The target was a PAS domain-containing protein from Phenylobacterium.

Target sequence: MNQAAPFAVDGPLAPPLARLLAYWEGLKRGQAEIPFWDDLSEVKIEASGAETFILDVFSQPERFRFNDLEVAPPAVERDQLLGLFLDDVVLPEVFALLRAQASAATELMRPTLYRAGGLQRLLLPAWGEGQVRMLVGGLARG

Starting binder sequence: MSVEELKKLSPEELEKEFIKVYEDFIKNPKNEKLAKIKFLALFDLMKKNGIDTDKHNKGFDEFMKYFDKLKKEGKLKDPKDL

A model of the two together, with the target as the first chain:
């Protein structure tokens, strides 16, 4: 692998993210690379214990929009981001490189991980209507 | 250089890397999805660091339209190592 795969999940995850990933992995149907959005439960996503959020995925052009932002502390800008596209807003540091990570999850159809200073951000694609439709995000310190 | 490592570049280095990624891809198109992802990261980092991206908008838009075209035509390739 020349140049590590972008945002590869390599190494131990903080426990809330490990739980979120395990939940996501358990929902895959048969040979599917990723679960269907309809099979994911917001209650169970939140039960992981991570600070969770959801992105809507658009195509042609590719854009990502905050759908259900669950970043509580220290991200006090939650209400200021809901419903906004990533390319239209100045993002706080916990969301650095989020658009690139979202594009990686969408194009490569696999879990992605971003690390900075002890922060971990997991982003997981979900299928709907013949495309990656949603991305499930989780933040944790580990 | 990994996408995550791009955060460590100075503003001048970011701009040079952005141009290099574009020029290298045009000369030898391969690993289109990875190139797209890296290109997005560089553009967003330049904006975050206060670099005037207006002079790069045309190149960025042309590059992104190229990827949209490949995707519409079913020609967007996965990375070789994946």
């Amino acid at each position: 692998m020349n140049q590590a795969a972008p945002f590869a999940v390599d190494g131990p995850l903080a426990p809330p993210l490990a739980r979120l990933l395990a939940y996501w992995e358990g929902l895959k149907r048969g040979q599917a690379e990723i679960p269907f959005w309809d099979d994911l439960s917001e209650v169970k996503i939140e039960a992981s214990g991570a600070e969770t959020f959801i992105l809507d995925v658009f195509s042609q052009p590719e854009r990502f929009r905050f759908n259900d932002l669950e970043v509580a502390p220290p991200a006090v800008e939650r209400d200021q981001l809901l419903g906004l596209f990533l390319d239209d807003v100045v993002l706080p540091e916990v969301f650095a490189l989020l658009r690139a990570q979202a594009s990686a999850a969408t194009e490569l159809m696999r879990p992605t991980l971003y690390r900075a200073g002890g922060l971990q951000r997991l982003l997981l694609p979900a299928w709907g209507e013949g495309q990656v439709r949603m991305l499930v995000g989780g933040l944790a310190r580990g | 250089m990994s996408v995550e490592e791009l955060k460590k570049l100075s503003p001048e280095e970011l701009e040079k890397e952005f141009i290099k990624v574009y020029e290298d891809f045009i000369k030898n198109p391969k690993n289109e999805k990875l190139a797209k992802i890296k290109f997005l990261a560089l553009f967003d980092l330049m904006k975050k660091n206060g670099i005037d991206t207006d002079k790069h908008n045309k190149g960025f838009d042309e590059f992104m339209k190229y990827f949209d075209k490949l995707k519409k035509e079913g020609k967007l390739k996965d990375p070789k190592d994946l």

Every structure and binding outcome described here was predicted by computation, not measured.

The first variant changed the binder's leucine 45 to isoleucine and lysine 71 to isoleucine, and its predicted grip on the target loosened greatly. Ile45, in the third helix, still lay against the target's Leu97. Ile71, in the fourth helix, had no charge with which to maintain the lysine's salt bridge to the target's Glu107. The binder also shifted, and its Lys33 lost a hydrogen bond to the backbone of that glutamate. Either mutation could have been responsible, and the starting design remained the parent sequence.

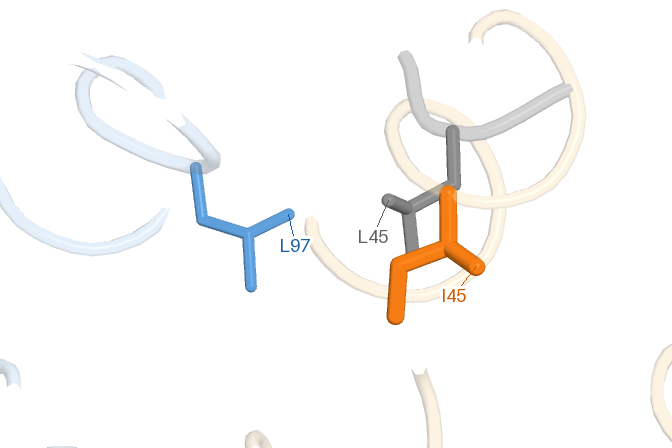
Leucine 45 to isoleucine beside the target's Leu97, with the old side chain gray, the new one orange and target residues blue. Dashes in these pictures mark polar contacts in a single prediction; a bond that most other predictions lack is treated as absent in the text.

When leucine 34 was changed to phenylalanine and leucine 82 to aspartate, the binder was predicted to bind better. Leu34, in the third helix, had touched only the target's Pro6, whereas the broader aromatic ring also covered Gln3, Ala5 and Leu108. At the binder's C-terminus, Asp82 met the target's Met1, where the leucine had made no lasting contact. Binder Lys36 also gained a hydrogen bond to the target's Ser103. Fuller coverage of the target's N-terminal loop plausibly helped, and both mutations passed into the new parent sequence.

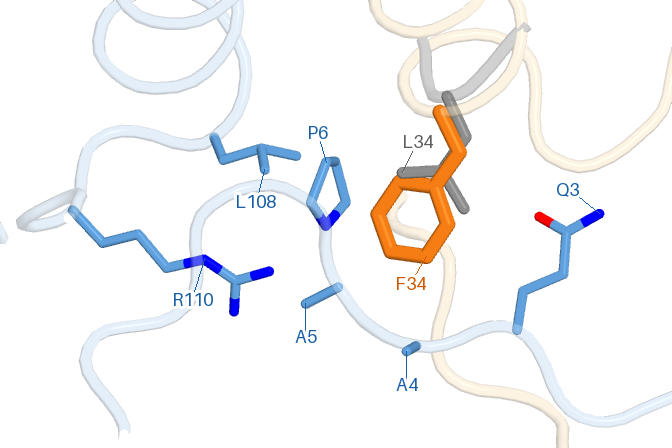
Leucine 34 to phenylalanine, with the target's Gln3, Ala5, Pro6 and Leu108.

Put simply, leucine 40 to lysine with phenylalanine 60 to leucine made the binder stick far less tightly in the prediction. Leu40, in the third helix, had only grazed the target's Glu62, Arg99 and Ser103, and Phe60, in the fourth, had only grazed Arg99. No reliable complex emerged to compare with them. A positive charge near that arginine may have been unfavorable, or the mutations may have disturbed the binder's own packing. Neither was kept.

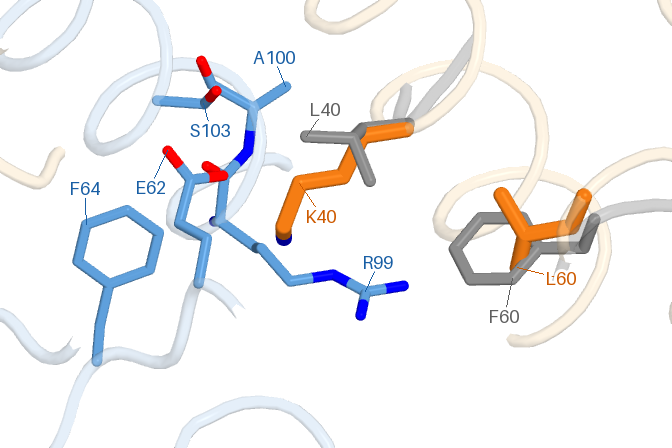
Leucine 40 to lysine and phenylalanine 60 to leucine, overlaid on the parent's pose near the target's Glu62, Arg99 and Ser103.

Predicted affinity following lysine 7 to arginine and phenylalanine 67 to glutamate turned out essentially unchanged. Arg7, in the first helix, reproduced the lysine's salt bridge to the target's Glu93, its packing against Leu97 and Tyr114, and its hydrogen bond to Tyr114, as suited another long, basic side chain. Glu67, in the fourth helix, gave up the ring's contact with the target's Glu107. Binder Lys33 also lost contacts, while Lys80 gained several, including a salt bridge to the target's Glu33. These changes may have cancelled, and the parent sequence was retained.

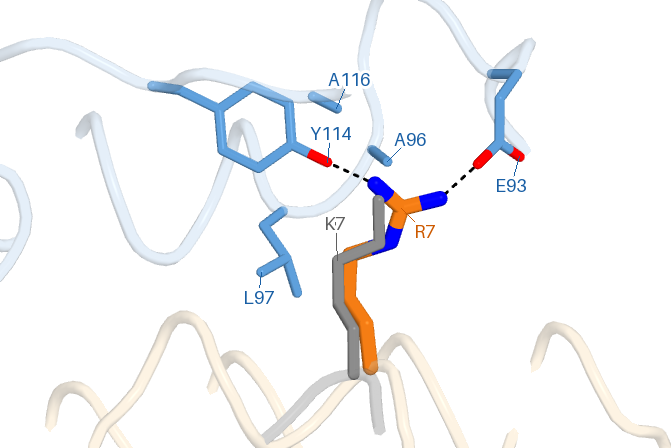
Lysine 7 to arginine, with the target's Glu93, Leu97 and Tyr114.

Isoleucine 37 to lysine, together with alanine 41 to tyrosine, rendered the binder far less potent in predicted binding than the parent sequence. In the parent, Ile37 projected from the third helix into a largely nonpolar patch formed by the target's Pro6, Phe7, Ala100, Ser103, Ala104 and Leu108. One turn along, Ala41 lightly brushed the target's Leu97 and Ala100. The variant could not be placed reliably and was discarded. Burying a charge in that patch would probably have been costly, and the tyrosine may have lacked room.

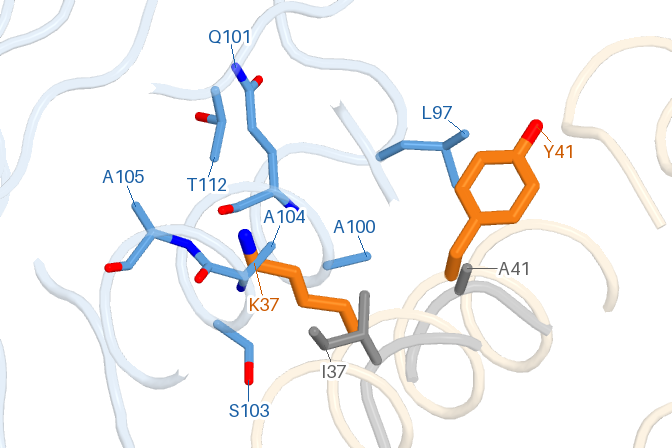
Isoleucine 37 to lysine and alanine 41 to tyrosine, overlaid on the parent's pose by the target's Leu97, Ala100 and Ala104.

Relative to the parent sequence, glutamate 4 to methionine with lysine 71 to leucine seemed to strongly disfavor complex formation in the model. Met4, in the first helix, still rested against the target's Phe7 and Tyr114 but lost the glutamate's hydrogen bond to the Phe7 backbone. Leu71 lost the salt bridge to the target's Glu107, and binder Lys33 again let go of that residue's backbone. Both nonpolar replacements of Lys71 had now accompanied large losses, suggesting that its charge mattered, although neither was tested alone. The parent stayed in place.

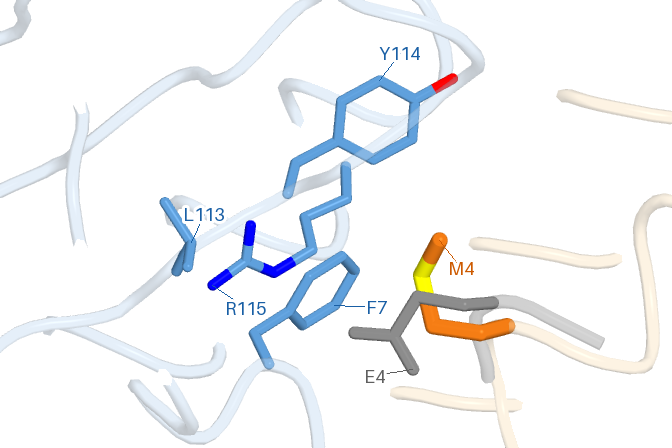
Glutamate 4 to methionine, with the target's Phe7 and Tyr114.

With lysine 36 changed to arginine and aspartate 44 to glutamine, both in the third helix, the modelled grip on the target loosened sharply. Lys36 had formed salt bridges to the target's Glu62 and Glu107 and a hydrogen bond to Ser103, but the bulkier arginine kept only Glu62. Neutral Gln44 traded a salt bridge with the target's Arg99 for packing and for hydrogen bonds to the backbone of Arg99 and Ala100. Binder Lys7 also parted from the target's Glu93. The new contacts apparently could not replace the lost charge pairs, and the variant was dropped.

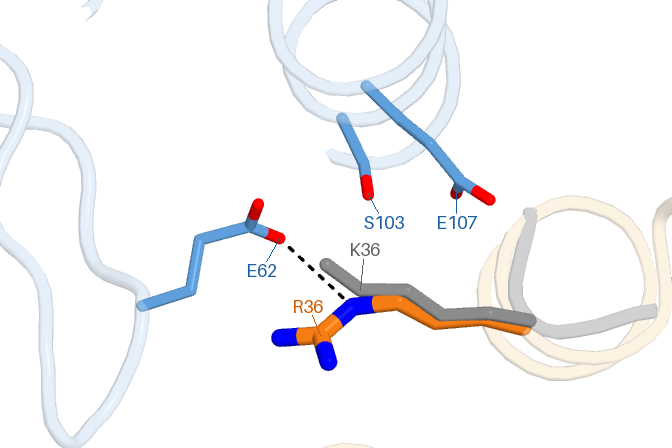
Lysine 36 to arginine, with the target's Glu62, Ser103 and Glu107.

If isoleucine 37 was changed to lysine and aspartate 44 to glutamate, the binder was expected to bind much worse. No dependable binding mode was found, so the fate of the salt bridge from position 44 to the target's Arg99 was unknown. Glutamate at least preserved the charge, while lysine again brought a charged group to the nonpolar patch around the target's Ala104, making it the likelier cause. The parent sequence was unchanged.

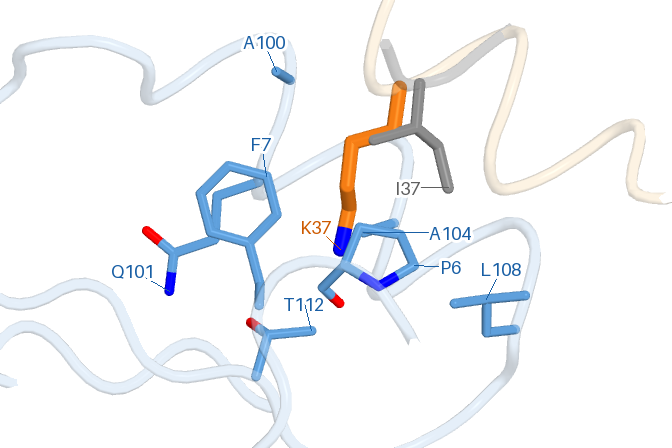
Isoleucine 37 to lysine, overlaid on the parent's pose among the target's Pro6, Phe7, Ala100, Ala104 and Leu108.

In plain terms, isoleucine 37 to glutamine with leucine 45 to phenylalanine left the binder predicted to stick much less tightly. This variant also lacked a credible placement and was set aside. Glutamine carried no charge, but its amide would have needed hydrogen-bond partners that the patch around Ile37 was poorly equipped to offer. That pointed to a need for nonpolar character, though the larger ring beside the target's Leu97 could also have interfered.

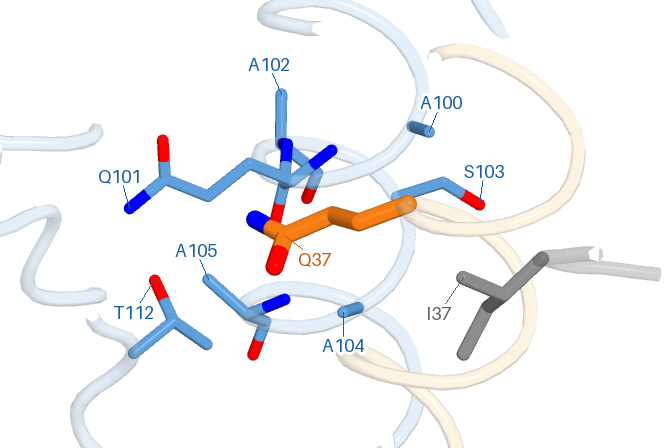
Isoleucine 37 to glutamine, overlaid on the parent's pose near the target's Ala100, Ser103 and Ala104.

Computed affinity following phenylalanine 34 to methionine and aspartate 44 to glutamate came out lower. Met34 kept the target's Pro6 and Leu108 but lost Gln3 and Ala5. The longer Glu44, despite its charge, formed no salt bridge to the target's Arg99 and instead hydrogen-bonded to the backbone from Leu98 to Ala100. Binder Lys7 lost its bonds to the target's Glu93 and Tyr114, as it had alongside Gln44. The short reach of aspartate may therefore have suited this site, and the parent sequence kept it.

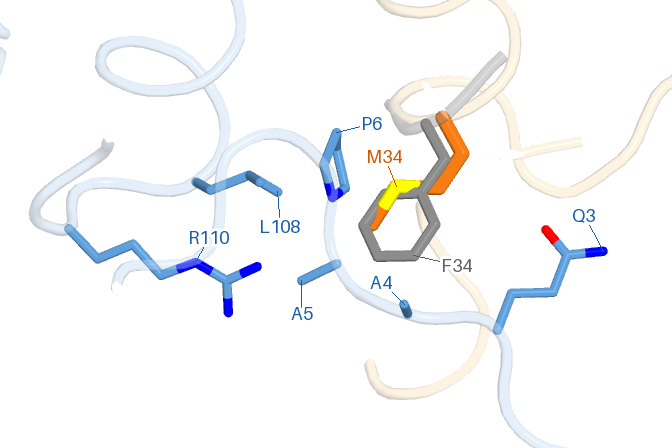
Phenylalanine 34 to methionine, with the target's Gln3, Ala5, Pro6 and Leu108.

Leucine 40 to tyrosine with leucine 45 to valine appeared, by prediction, to render the binder far less potent than the parent sequence. Tyr40 made more contact than the leucine had, hydrogen-bonding to the target's Glu62 and lying against Arg99, Ala100 and Ser103. The shorter Val45, however, scarcely reached the target's Leu97, and binder Ile37 lost touch with the target's Phe7. Weaker nonpolar packing may have outweighed the additions, and neither mutation was carried forward.

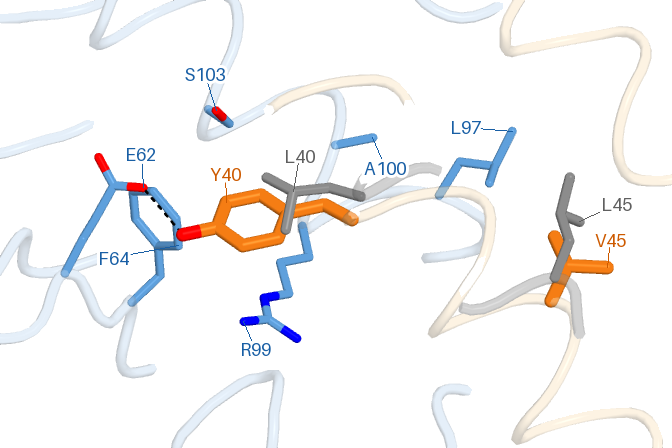
Leucine 40 to tyrosine and leucine 45 to valine, with the target's Glu62, Leu97, Arg99, Ala100 and Ser103.

Compared with the parent sequence, phenylalanine 34 to methionine with leucine 40 to phenylalanine seemed to leave predicted complex formation about the same. Met34 now touched only the target's Pro6, while Phe40 settled against Arg99, Ala100 and Ser103. Binder Ile37 lost the target's Pro6 and Phe7, and Lys38 gained a hydrogen bond to the target's Gln3. Added packing at position 40 may have offset the losses along the N-terminal loop. The parent was not replaced.

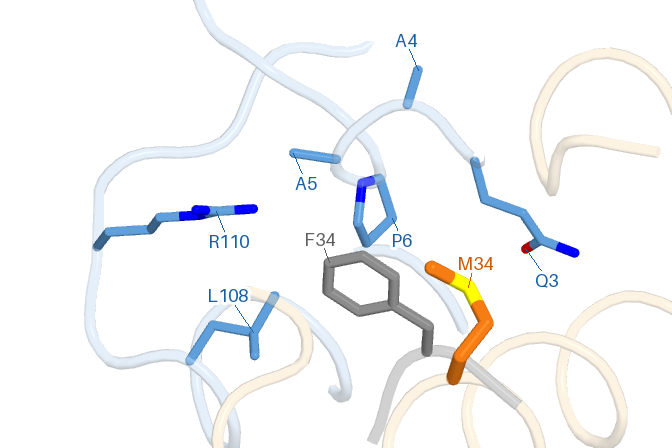
Phenylalanine 34 to methionine, beside the target's Gln3 to Pro6 and Leu108.

The computed grip of the variant carrying phenylalanine 34 to histidine and phenylalanine 43 to histidine loosened. The smaller, more polar ring at position 34 held only the target's Pro6, giving up Gln3, Ala5 and Leu108. His43, in the third helix, merely skimmed the target's Arg99, as its predecessor had. Binder Lys36 also lost its hydrogen bond to the target's Ser103. Reduced coverage by residue 34, with little to compensate, was a plausible explanation, and the variant was rejected.

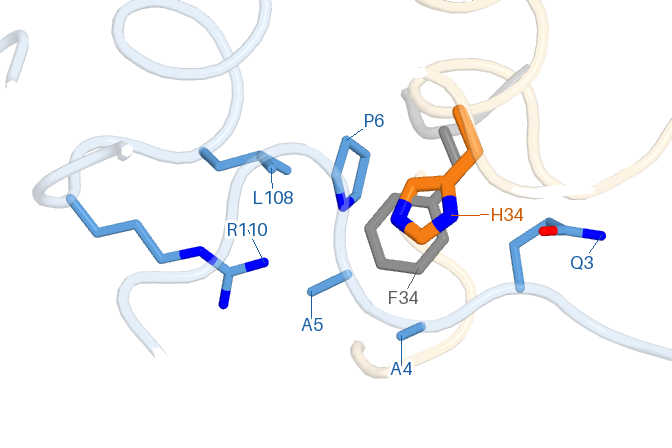
Phenylalanine 34 to histidine, with the target's Gln3, Ala5, Pro6 and Leu108.

If leucine 40 became tryptophan and alanine 41 became leucine, the binder was predicted to bind far worse. Trp40 hydrogen-bonded to the target's Glu62 and pressed against Arg99 and Ala100, while Leu41 reached Phe7 and Ala100. Yet the binder moved, breaking the bonds from its Lys7 to the target's Glu93 and from its Lys36 to Ser103. Two enlarged neighbors may have been more than this face could hold, even though phenylalanine had been accommodated at position 40. The parent sequence stood.

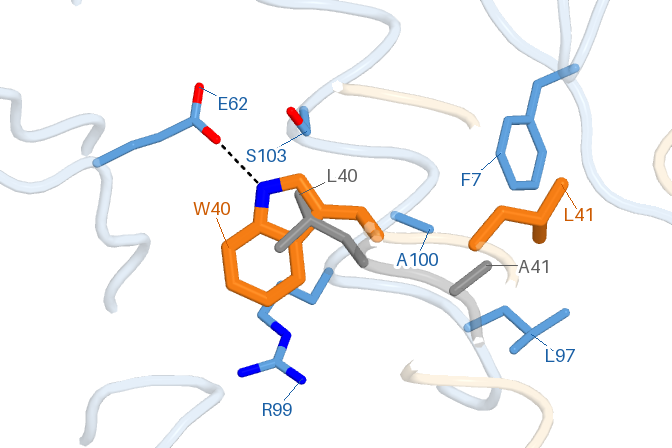
Leucine 40 to tryptophan and alanine 41 to leucine, with the target's Phe7, Glu62, Arg99 and Ala100.

Put simply, valine 3 to phenylalanine with aspartate 82 to leucine made the modelled binder stick less tightly. Phe3, in the first helix, touched the target's Phe7 just as the valine had, so its extra bulk found no new partner. Restoring Leu82 removed the contact with the target's Met1 and left only a glancing one with Gln3. Binder Lys7 also lost its bonds to the target's Glu93 and Tyr114, perhaps because the ring nudged the first helix. Neither mutation was adopted.

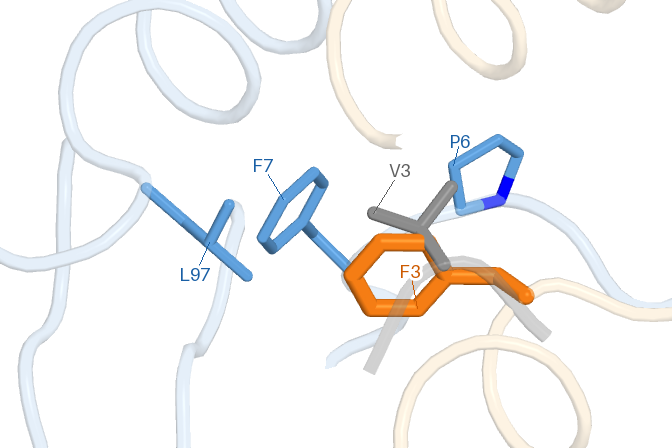
Valine 3 to phenylalanine, with the target's Pro6, Phe7 and Leu97.

Predicted affinity following leucine 45 to arginine and phenylalanine 60 to lysine turned out much lower. Arg45 still lay against the target's Leu97 but brought a charge to a nonpolar contact, and Lys60 made no lasting contact with the target. Binder Lys7 and Lys33 both lost polar bonds across the interface. Since Phe60 had hardly touched the target, it may have served to support the binder's fold. The parent sequence was retained.

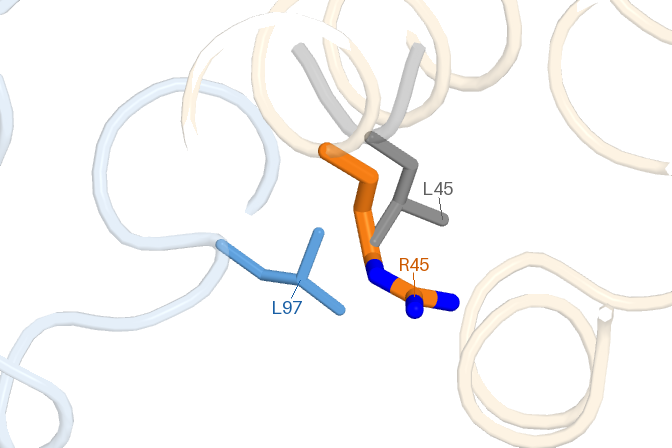
Leucine 45 to arginine, beside the target's Leu97.

Lysine 47 to asparagine with aspartate 82 to isoleucine appeared to render the binder less potent than the parent sequence in the prediction. Lys47, in the third helix, had only brushed the target's Asp87, and Asp82 had touched the target's Met1. Neither replacement engaged the target. Such small changes explained the decline poorly, although both nonpolar replacements of Asp82 had accompanied weaker predictions. This variant was also set aside.

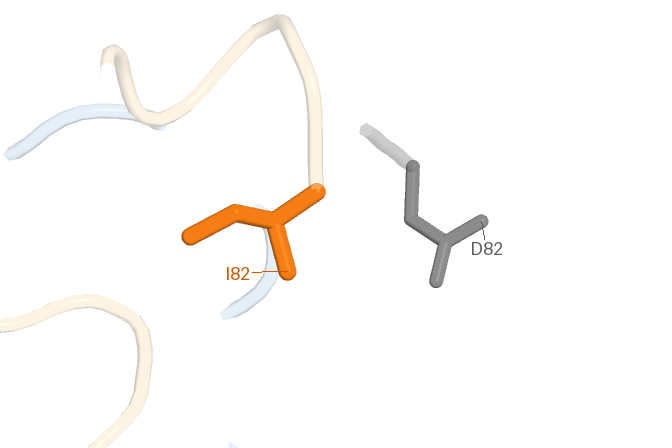
Aspartate 82 to isoleucine, with the parent overlaid on the variant's pose and no target residue near enough to be drawn.

Relative to the parent sequence, phenylalanine 34 to tyrosine with lysine 38 to phenylalanine seemed to favor complex formation in the model. Tyr34 kept all the ring's contacts, added the target's Ala4, and offered a hydroxyl for a new hydrogen bond to Arg110. One helical turn away, Lys38 had made no persistent contact, but Phe38 lay against the target's Gln3, Ala4 and Pro6. The binder's Met1 formed backbone hydrogen bonds with the target's Asn2 and Ala4, and its Asp81 paired with Arg110. Together the rings appeared to secure the N-terminal loop, outweighing losses that included the salt bridge from binder Lys7 to the target's Glu93. This variant became the parent sequence.

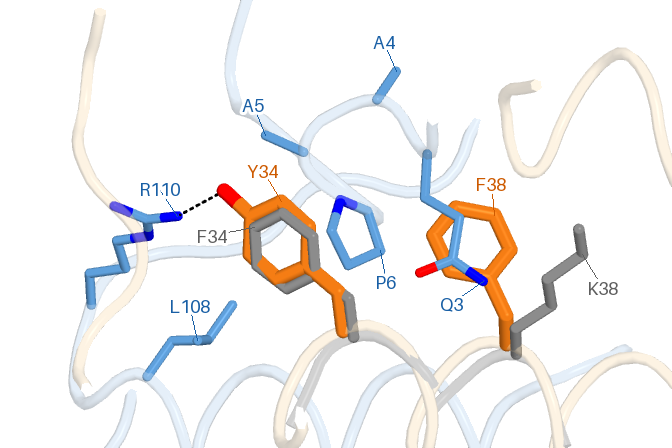
Phenylalanine 34 to tyrosine and lysine 38 to phenylalanine, with the target's Gln3 to Pro6, Leu108 and Arg110.

With valine 3 changed to isoleucine and tyrosine 34 to phenylalanine, the predicted grip loosened relative to this new parent. Ile3 touched the target's Pro6 and Phe7 as the valine had. Without the hydroxyl, Phe34 lost the hydrogen bond to the target's Arg110, and it no longer touched Gln3. The salt bridge from binder Asp81 to Arg110 also disappeared. The tyrosine may thus have helped position that arginine, though an effect of Ile3 could not be excluded. Neither mutation was kept.

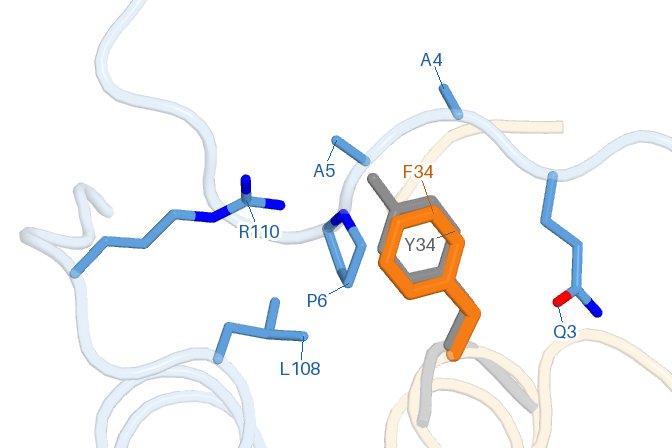
Tyrosine 34 to phenylalanine, with the target's Gln3 to Pro6, Leu108 and Arg110.

The best design overall therefore differed from the start by leucine 34 to tyrosine, lysine 38 to phenylalanine and leucine 82 to aspartate. It was predicted to bind far better than the starting design, with a confidently modelled interface.

Final binder sequence: MSVEELKKLSPEELEKEFIKVYEDFIKNPKNEKYAKIFFLALFDLMKKNGIDTDKHNKGFDEFMKYFDKLKKEGKLKDPKDD

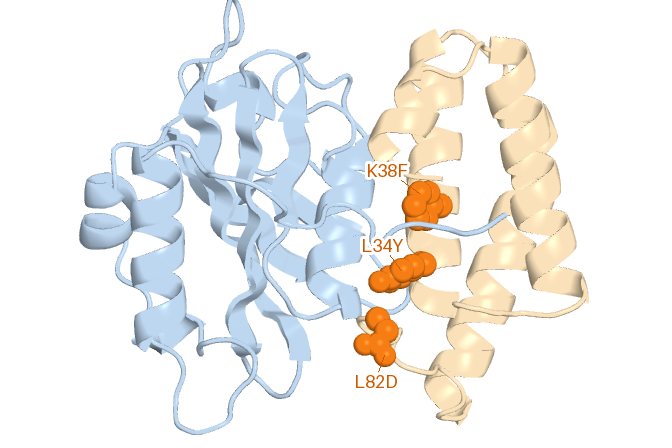
The final complex, with the target pale blue, the binder pale orange and side chains that differ from the start as orange spheres.

Because mutations always came in pairs, the preferences of single positions were inferred. The predictions favored an interface carried mainly by the binder's third helix, with aromatic residues at 34 and 38 covering the target's Gln3 to Pro6, and tyrosine at 34 also reaching Arg110. They favored nonpolar Ile37 against the target's Pro6, Phe7, Ala104 and Leu108, a small residue at 41, and Leu45 against Leu97. Around this center they favored matched charges: binder Lys36 with the target's Glu62 and Glu107, Lys71 with Glu107, Asp44 with Arg99, Lys48 with Glu93, and Asp81 with Arg110. Position 7 accepted either long basic residue, and aspartate was preferred at 82, although it made no steady contact in the final complex.

The predictions argued against polar or charged residues at 37, any tested replacement of Leu45 or Phe60, longer side chains at 44, a nonpolar residue at 71, and simultaneous enlargement of 40 and 41. Above all, they favored covering more of the target's N-terminal loop while leaving the nonpolar center and its flanking charge pairs intact.